Designing a minibinder against shikimate kinase

The starting design is a helical minibinder of 68 residues that lays its first two helices against shikimate kinase from an Omnitrophica bacterium.

Target sequence: MKNIYLIGFMGTGKTTIGKIIAQKCGLRFIETDALIEERERCSIAQIFKEKGEDFFRGLEIKLVKEIALTSDRVVSCGGGLICNQTNLTLLASSGVLICLTASIETIYERTKHYQHRPLLNVENPHQVIQELLVQRKRFYAQAHYTVNTDRISPEAVACEVIRITAAQHT

Starting binder sequence: SPDRRRRRALASFGYHAFKDLGGYDEALDAVRILLRSGPVSPEIRRAAERVLSEHTEEAFEALLRLLQ

This is the structural model for those sequences.
């Protein structure tokens, strides 16, 4: 079975939905940022601090090349990994690239923590989310399929991804 | 000013993404948009560039203090 690659903005549920797909299909689950942290034995923030961004991007490139040679995996892709055109092209040519989407309101609701973060009650958070999505649109648009996650359970989203990917293998 | 409020919103969201959400790349994008949004003082530019090079909570906090 070709790998399933989940891409999308934070708050769209890539990791949660990816785990459900992996469990339902008997596939291995990979979250790329977590795997890099495990292999380096430190957080991504610490990698950036000690070794810099270029070093971390090198780890992402190395991981993409490795994963592209595998099968039978569901991969939750880190946000920066897919903003490199070479990485995105290699994922798209080696598996099924699925973009999970959500409305700006849904992303805002899933990413806000107002009751615990009073300094983050700065005006126009919806505009910030919109501006960030615009920066990433050209990469998300390259997905083979897009699945909207608004008002749909993670289980229902996972079933839709499974339906799409099964149709490609029949 | 509207520009200062927009830059503060970008920096605040970027800090939250960085610190609490595992959105490291979204945090970088927020700061890059902040720098593209028009002329900034040399102090704000240096603080924003420090965030982009270091990716530390301390660098984000310094940027936020300048935008208050």
């Amino acid at each position: 079975m070709k790998n399933i690659y989940l891409i999308g903005f934070m708050g769209t549920g890539k990791t949660t939905i990816g785990k459900i797909i992996a469990q339902k299909c008997g596939l291995r689950f990979i979250e790329t940022d977590a795997l890099i942290e495990e292999r380096e034995r430190c957080s991504i923030a610490q990698i950036f601090k000690e070794k810099g961004e270029d070093f971390f991007r090198g780890l992402e490139i190395k991981l993409v090349k490795e994963i592209a040679l595998t099968s039978d995996r569901v991969v939750s892709c880190g946000g920066g990994l897919i903003c490199n055109q070479t990485n995105l092209t290699l994922l798209a040519s080696s598996g099924v690239l699925i973009c999970l989407t959500a409305s700006i309101e849904t992303i805002y609701e899933r990413t806000k923590h107002y009751q615990h973060r009073p300094l983050l009650n700065v005006e126009n958070p919806h505009q910030v989310i919109q501006e960030l999505l615009v920066q990433r649109k050209r990469f998300y648009a390259q997905a083979h399929y897009t699945v909207n996650t608004d008002r749909i359970s993670p289980e229902a989203v996972a079933c839709e991804v499974i339906r799409i990917t099964a149709a490609q293998h029949t | 000013s509207p520009d200062r409020r927009r830059r503060r919103a970008l920096a605040s969201f970027g800090y939250h993404a960085f610190k609490d959400l595992g959105g490291y790349d979204e945090a970088l994008d927020a700061v890059r948009i902040l720098l593209r949004s028009g002329p900034v003082s040399p102090e704000i530019r240096r603080a924003a560039e420090r965030v982009l090079s270091e990716h530390t909570e301390e660098a984000f906090e310094a940027l936020l203090r300048l935008l208050q």

On binder helix 1, L10, F13 and A17 meet a greasy target surface formed by M10, V128, I129 and L132. On helix 2, D25, D29 and R32 form salt bridges with the target's R57, R136 and E53, respectively.

All structures and binding verdicts here are computed, and none has been checked by experiment. Every mutation is in the binder, and each mutant is compared with the reference, the best design so far.

Problem 1. What happens when the starting design receives S12W in helix 1 and H55V in a loop? Solution. The mutant is predicted to bind more weakly. S12 rested against target V122, whereas the much larger tryptophan only grazes L120 and V122. Valine keeps the histidine's contact with target F48. Elsewhere, binder D20 loses its salt bridge to target R117, so the added bulk may disturb the fit. The reference stays.

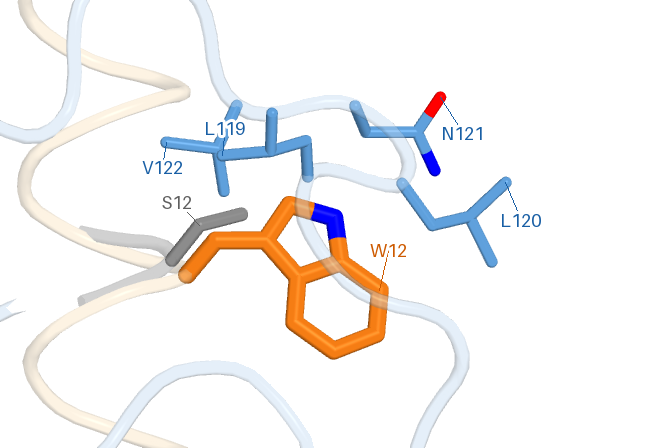
S12W near target L120 and V122, with the old side chain gray, the new one orange and target residues blue. The close-ups each come from a single predicted structure, whose polar contacts are dashed; the description keeps to bonds found in a majority of the models.

Problem 2. How does a mutant with R5V in helix 1 and L21T in the following loop fare? Solution. The modelled interface deteriorates sharply. Valine still touches target E123 but cannot form arginine's salt bridge. Threonine keeps target M10 and trades T111 for Y114, while binder D20 again loses target R117. Lost charge pairing and a smaller, more polar residue at 21 could both contribute. Neither mutation is kept.

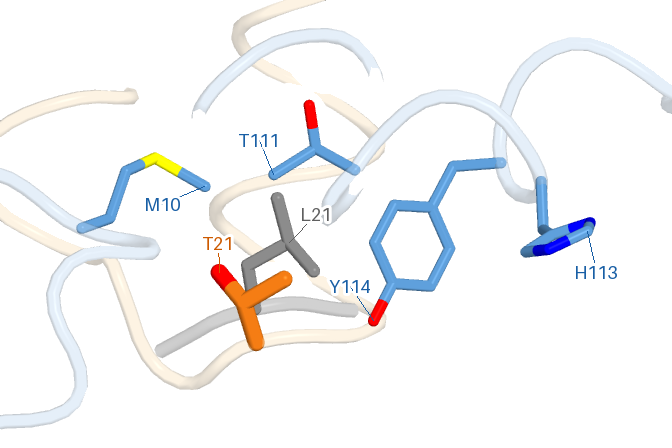
L21T with target M10, T111, H113 and Y114.

Problem 3. What follows from R8W and L10N, both in helix 1? Solution. This mutant is inferior by the score. Tryptophan settles against target L119 and L120, where arginine had only brushed V122. Asparagine still meets target V128, but offers a polar amide to a greasy side chain, which may outweigh the new packing. The reference is unchanged.

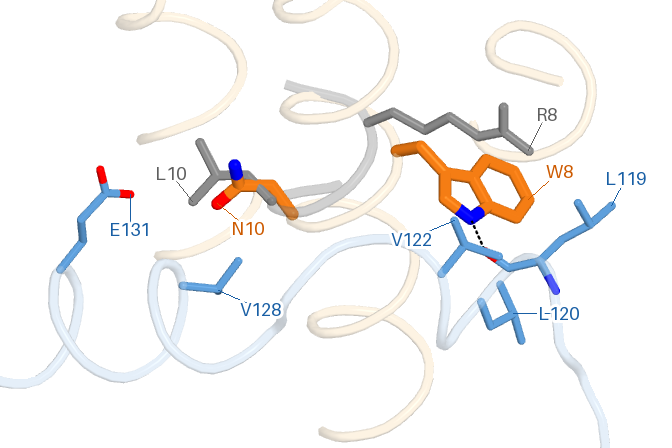
R8W and L10N near target L119, L120 and V128.

Problem 4. What is the effect of combining L10F and F13Y in helix 1? Solution. The mutant is predicted to bind more tightly. F10 retains leucine's contact with target V128 and extends to E131. Y13 preserves the ring's packing against target M10, V128, I129 and L132, and its hydroxyl allows a hydrogen bond to T111. Both plausibly help, though their shares are unknown. This mutant becomes the reference.

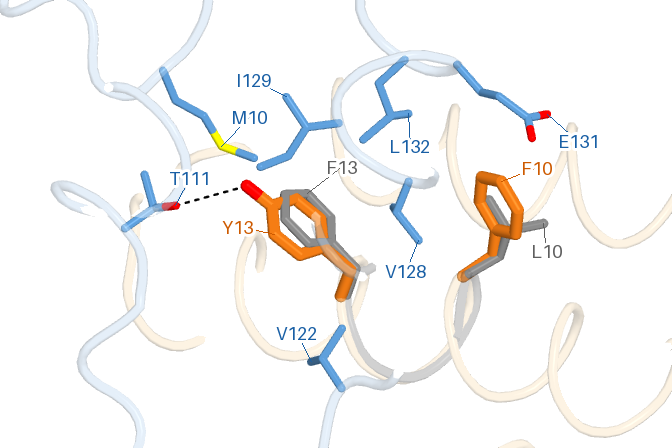
L10F and F13Y with target M10, T111, V128, I129, E131 and L132.

Problem 5. How do R8L and F10N in helix 1 compare with the new reference? Solution. The mutant is expected to be a far weaker binder. Neither arginine nor leucine at position 8 holds a steady target contact here. N10 keeps target V128 but gives up E131. Both mutants carrying N10 fall behind, suggesting that an amide suits this spot poorly, although each has a second mutation. Both changes are dropped.

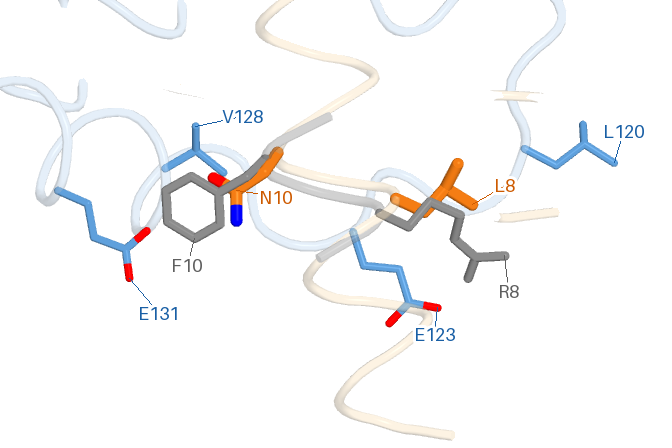
F10N and R8L with target L120, E123, V128 and E131.

Problem 6. What do D25S and L28M do in helix 2? Solution. The modelled interaction gets stronger. D25 paired with target R57 and lay against G79 and G80, but also sat near the negative charge of E60. Small, neutral serine hydrogen bonds to target R57 and R136, probably without that repulsion. Residue 28 shifts from target F48 to E53. Elsewhere, binder E26 gains a salt bridge to target R136, while binder Y13 loses its hydrogen bond. Both mutations enter the reference.

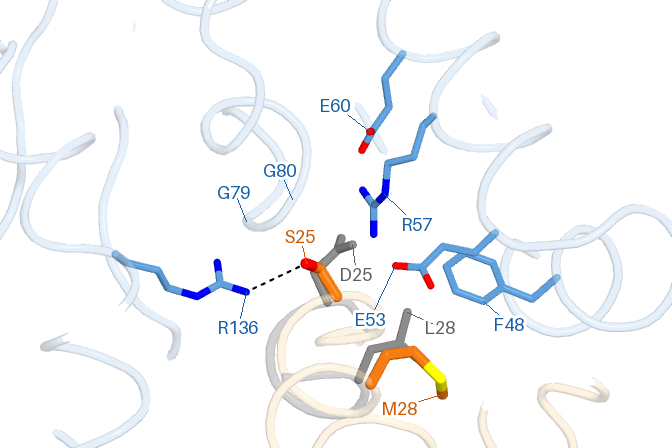
D25S and L28M near target F48, E53, R57, E60 and R136.

Problem 7. What results from A17L and K19L in helix 1? Solution. The mutant is superior by the score. L17 offers target M10 more hydrophobic surface than alanine did. L19 packs against target R117, which the like-charged lysine hardly reached. Binder S12 now hydrogen bonds to the target backbone at N121 and E123, and binder Y13 regains target T111 while leaving M10 and L132. Helix 1 seems to reseat, and the pair is carried forward.

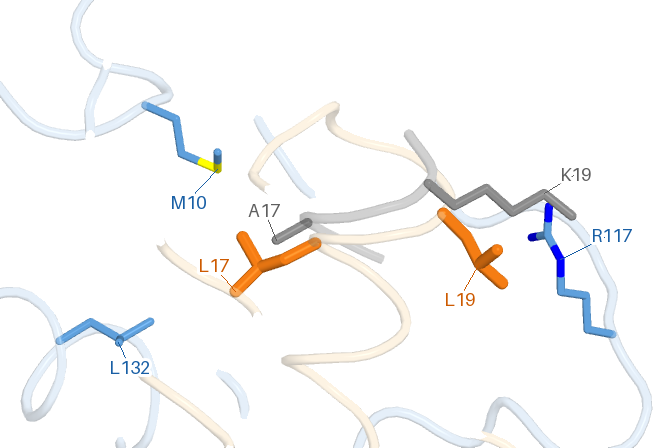
A17L and K19L with target M10, R117 and L132.

Problem 8. How does the design respond to F10A and L19W in helix 1? Solution. Predicted binding is essentially unchanged. Alanine keeps target V128 but not E131, and residue 19 moves from target R117 to A45. Binder R6 and R8 lose salt bridges to target E131 and E123, while binder F18 gains packing on target A45. Gains may offset losses, so a ring at 10 is not indispensable in every setting. The reference stands.

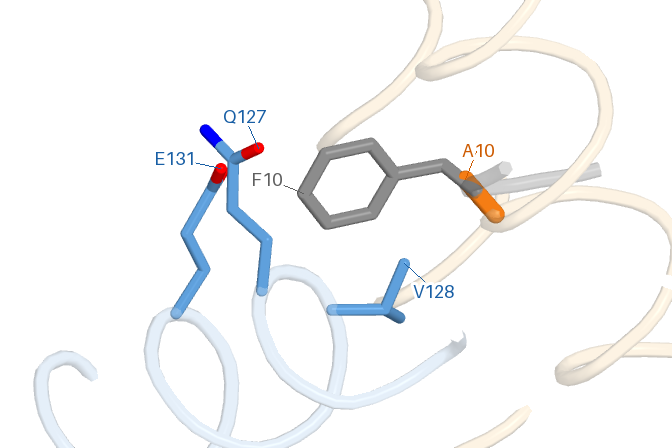
F10A near target Q127, V128 and E131.

Problem 9. What comes of D20G in helix 1 together with S25H in helix 2? Solution. The mutant is expected to be a weaker binder. Glycine removes the salt bridge to target R117 and is generally a poor helix former. Histidine keeps serine's hydrogen bond to target R57, adds one to D33, and packs against F56, G79 and G80. These additions evidently do not rescue the pair, and neither mutation is retained.

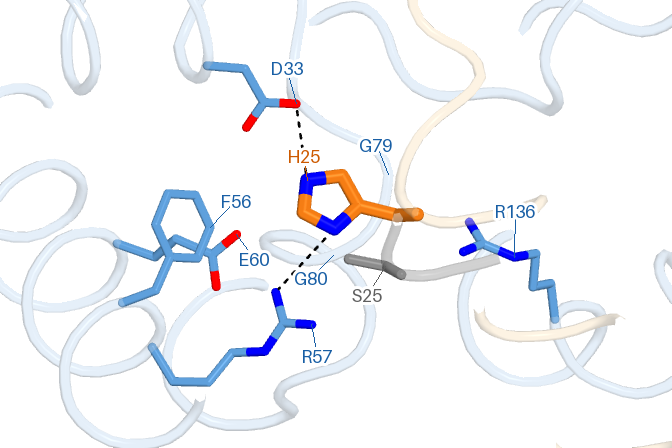
S25H with target D33, F56, R57, G79 and G80.

Problem 10. How do Y13W and H16L in helix 1 affect the interface? Solution. The modelled interaction gets much weaker. Y13 hydrogen bonded to target T111, and H16 to that residue's backbone, and both bonds disappear. Tryptophan packs against target Y108, T111, P125 and V128 but leaves V122 and I129. Leucine keeps target Y114 and swaps V122 for L120. Packing alone appears to be a poor substitute for the polar anchoring. The reference stays.

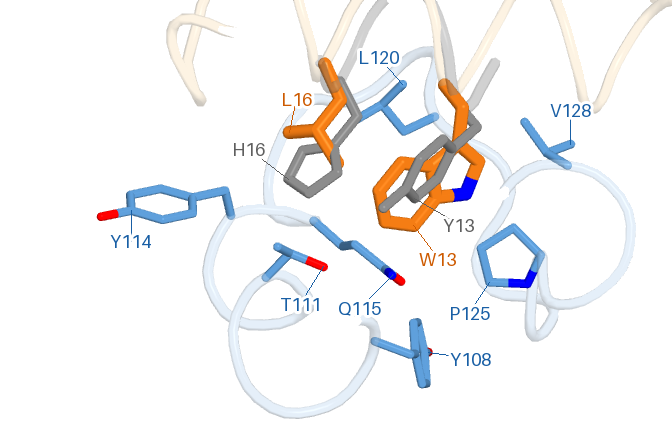
Y13W and H16L near target Y108, T111, Y114, P125 and V128.

Problem 11. What happens with R8D in helix 1 and E26R in helix 2? Solution. The mutant is far inferior by the score, and its placement is too uncertain to read contacts from. In the reference, R8 pairs with target E123, while E26 pairs with target R136 and packs against F9. Each reversal would put like charges together, a plausible cause of the decline. Both are discarded.

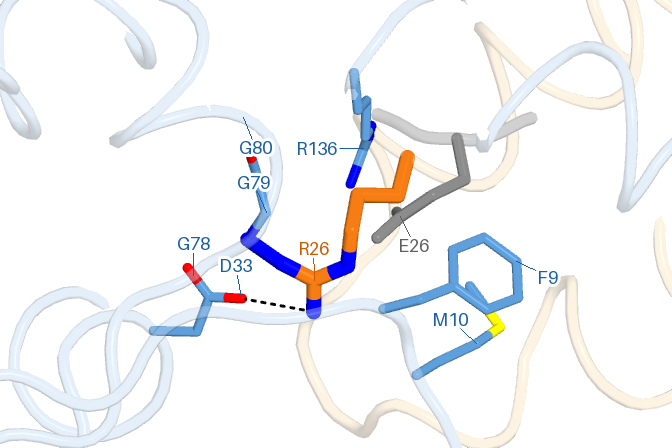
E26R with target F9, M10 and R136.

Problem 12. How does a mutant with A9F in helix 1 and S25W in helix 2 compare? Solution. It is predicted to bind much more weakly. A9 made only glancing contacts, and phenylalanine merely grazes target V128. W25 hydrogen bonds to target D33 and packs widely, from I44 and F48 to G79 and G80, but loses serine's hydrogen bond to R57. Binder D20 also loses target R117, and binder L21 loses target M10. The bulky rings may push the binder out of position. The reference holds.

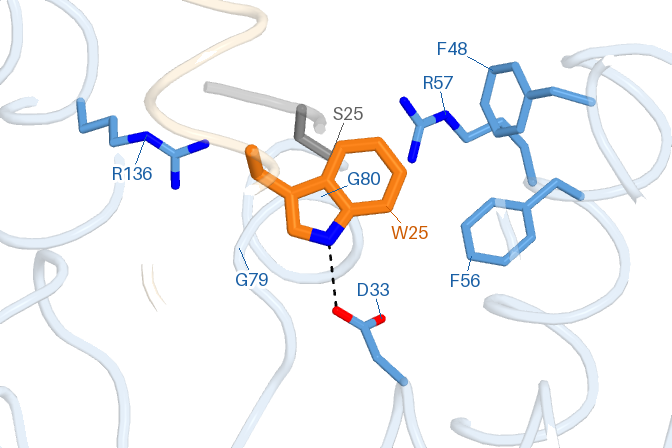
S25W with target D33, F48, F56, R57, G79 and G80.

Problem 13. What is the effect of R36F in helix 2 and E54D in helix 3? Solution. The modelled interface is about as good as before. R36 only skimmed target Q135 in the reference, and phenylalanine finds no lasting partner. Either acid at 54 sits at the fringe of target K49. Such peripheral positions probably matter little, and the reference is kept.

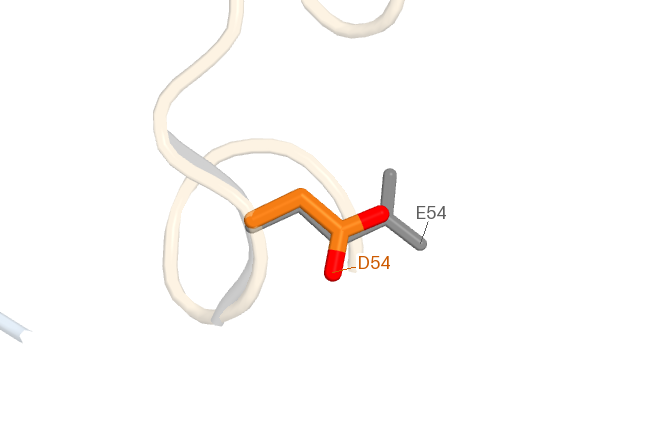
E54D, with no target residue close enough to be drawn.

Problem 14. What follows from F10L and L17I in helix 1? Solution. The modelled interface deteriorates. L10 keeps target V128 but falls short of E131. I17 still meets target M10, although its branching near the backbone suits a helix less well than leucine's shape. Binder S25 also switches from target R57 to R136. Since F10A was tolerated alongside L19W, smaller size at 10 cannot simply be blamed. Neither mutation is adopted.

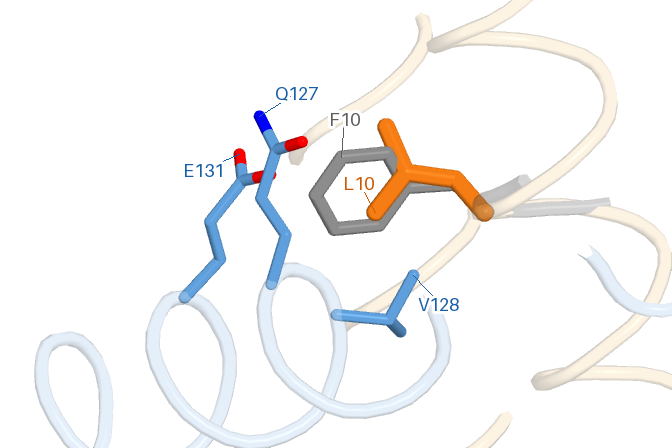
F10L near target Q127, V128 and E131.

Problem 15. How do E26D in helix 2 and T56Q in a loop perform? Solution. The mutant is predicted to bind more weakly. Aspartate preserves the contact with target F9 and the salt bridge to R136, but no longer packs against that arginine. Glutamine meets target K49 just as threonine did. The shorter acid may fit less snugly, though these small contact changes explain the result only partly. The reference remains.

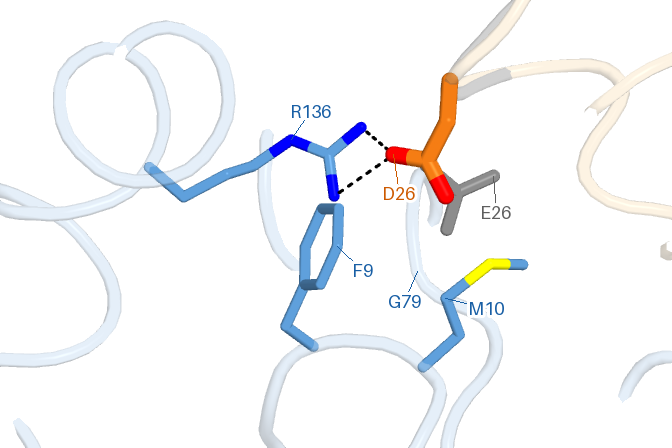
E26D with target F9, M10 and R136.

Problem 16. What results from R6K and R8D in helix 1? Solution. The mutant is expected to be a weaker binder. Lysine keeps its positive charge yet loses arginine's salt bridge to target E131, perhaps for lack of reach. D8 loses the pairing with target E123 and only brushes N121. The decline is milder than when R8D accompanied E26R, hinting that the reversal at 26 is especially costly. Neither mutation is kept.

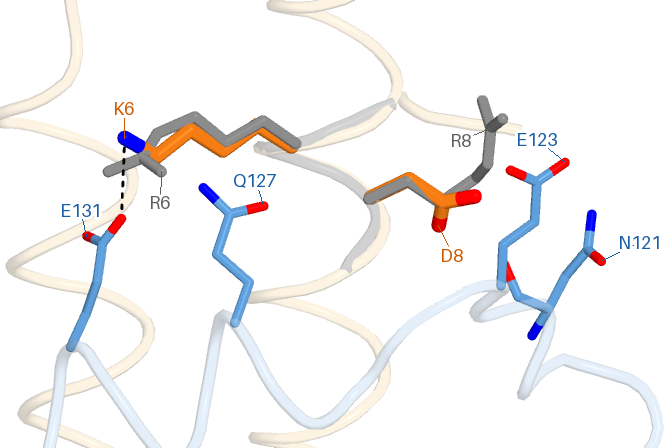
R6K and R8D with target N121, E123, Q127 and E131.

The best design overall is the mutant from Problem 7, carrying L10F, F13Y, A17L, K19L, D25S and L28M. It is far superior to the start by the score, and its interface is predicted with confidence.

Final binder sequence: SPDRRRRRAFASYGYHLFLDLGGYSEAMDAVRILLRSGPVSPEIRRAAERVLSEHTEEAFEALLRLLQ

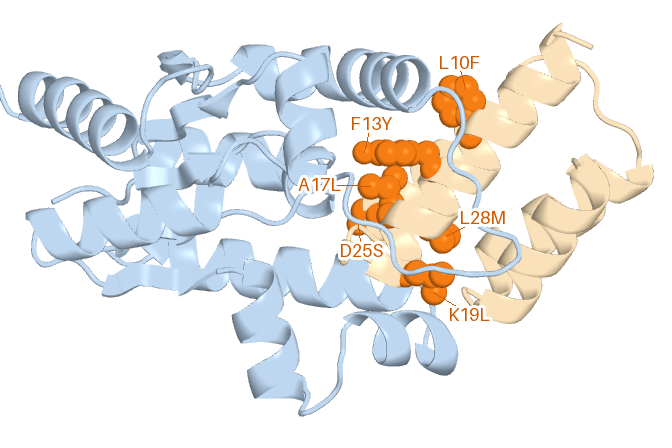
The final complex, with the target pale blue, the binder pale orange and side chains that differ from the start as orange spheres.

What does this target want from a binder? Because mutations came in pairs, the preferences at single positions are inferences. Along helix 1 and its loop, the predictions favor nonpolar side chains: F10 against target V128, L17 and L21 against target M10, and L19 along target R117. They also favor Y13 and H16, which combine packing with hydrogen bonds to target T111, and a small S12 that bonds to the target backbone. On helix 2, they favor a small, neutral, polar residue at 25 facing target R57, alongside M28.

Around these, the predictions favor complementary charges, with binder R6, R8, D20 and E26 meeting target E131, E123, R117 and R136, respectively. Positions 36 and 54 appear tolerant. The changes to avoid, by these predictions, are charge reversals at 8 and 26, shortened side chains at 6, 20, 21 and 26, asparagine at 10, and tryptophan at 12, 13 or 25.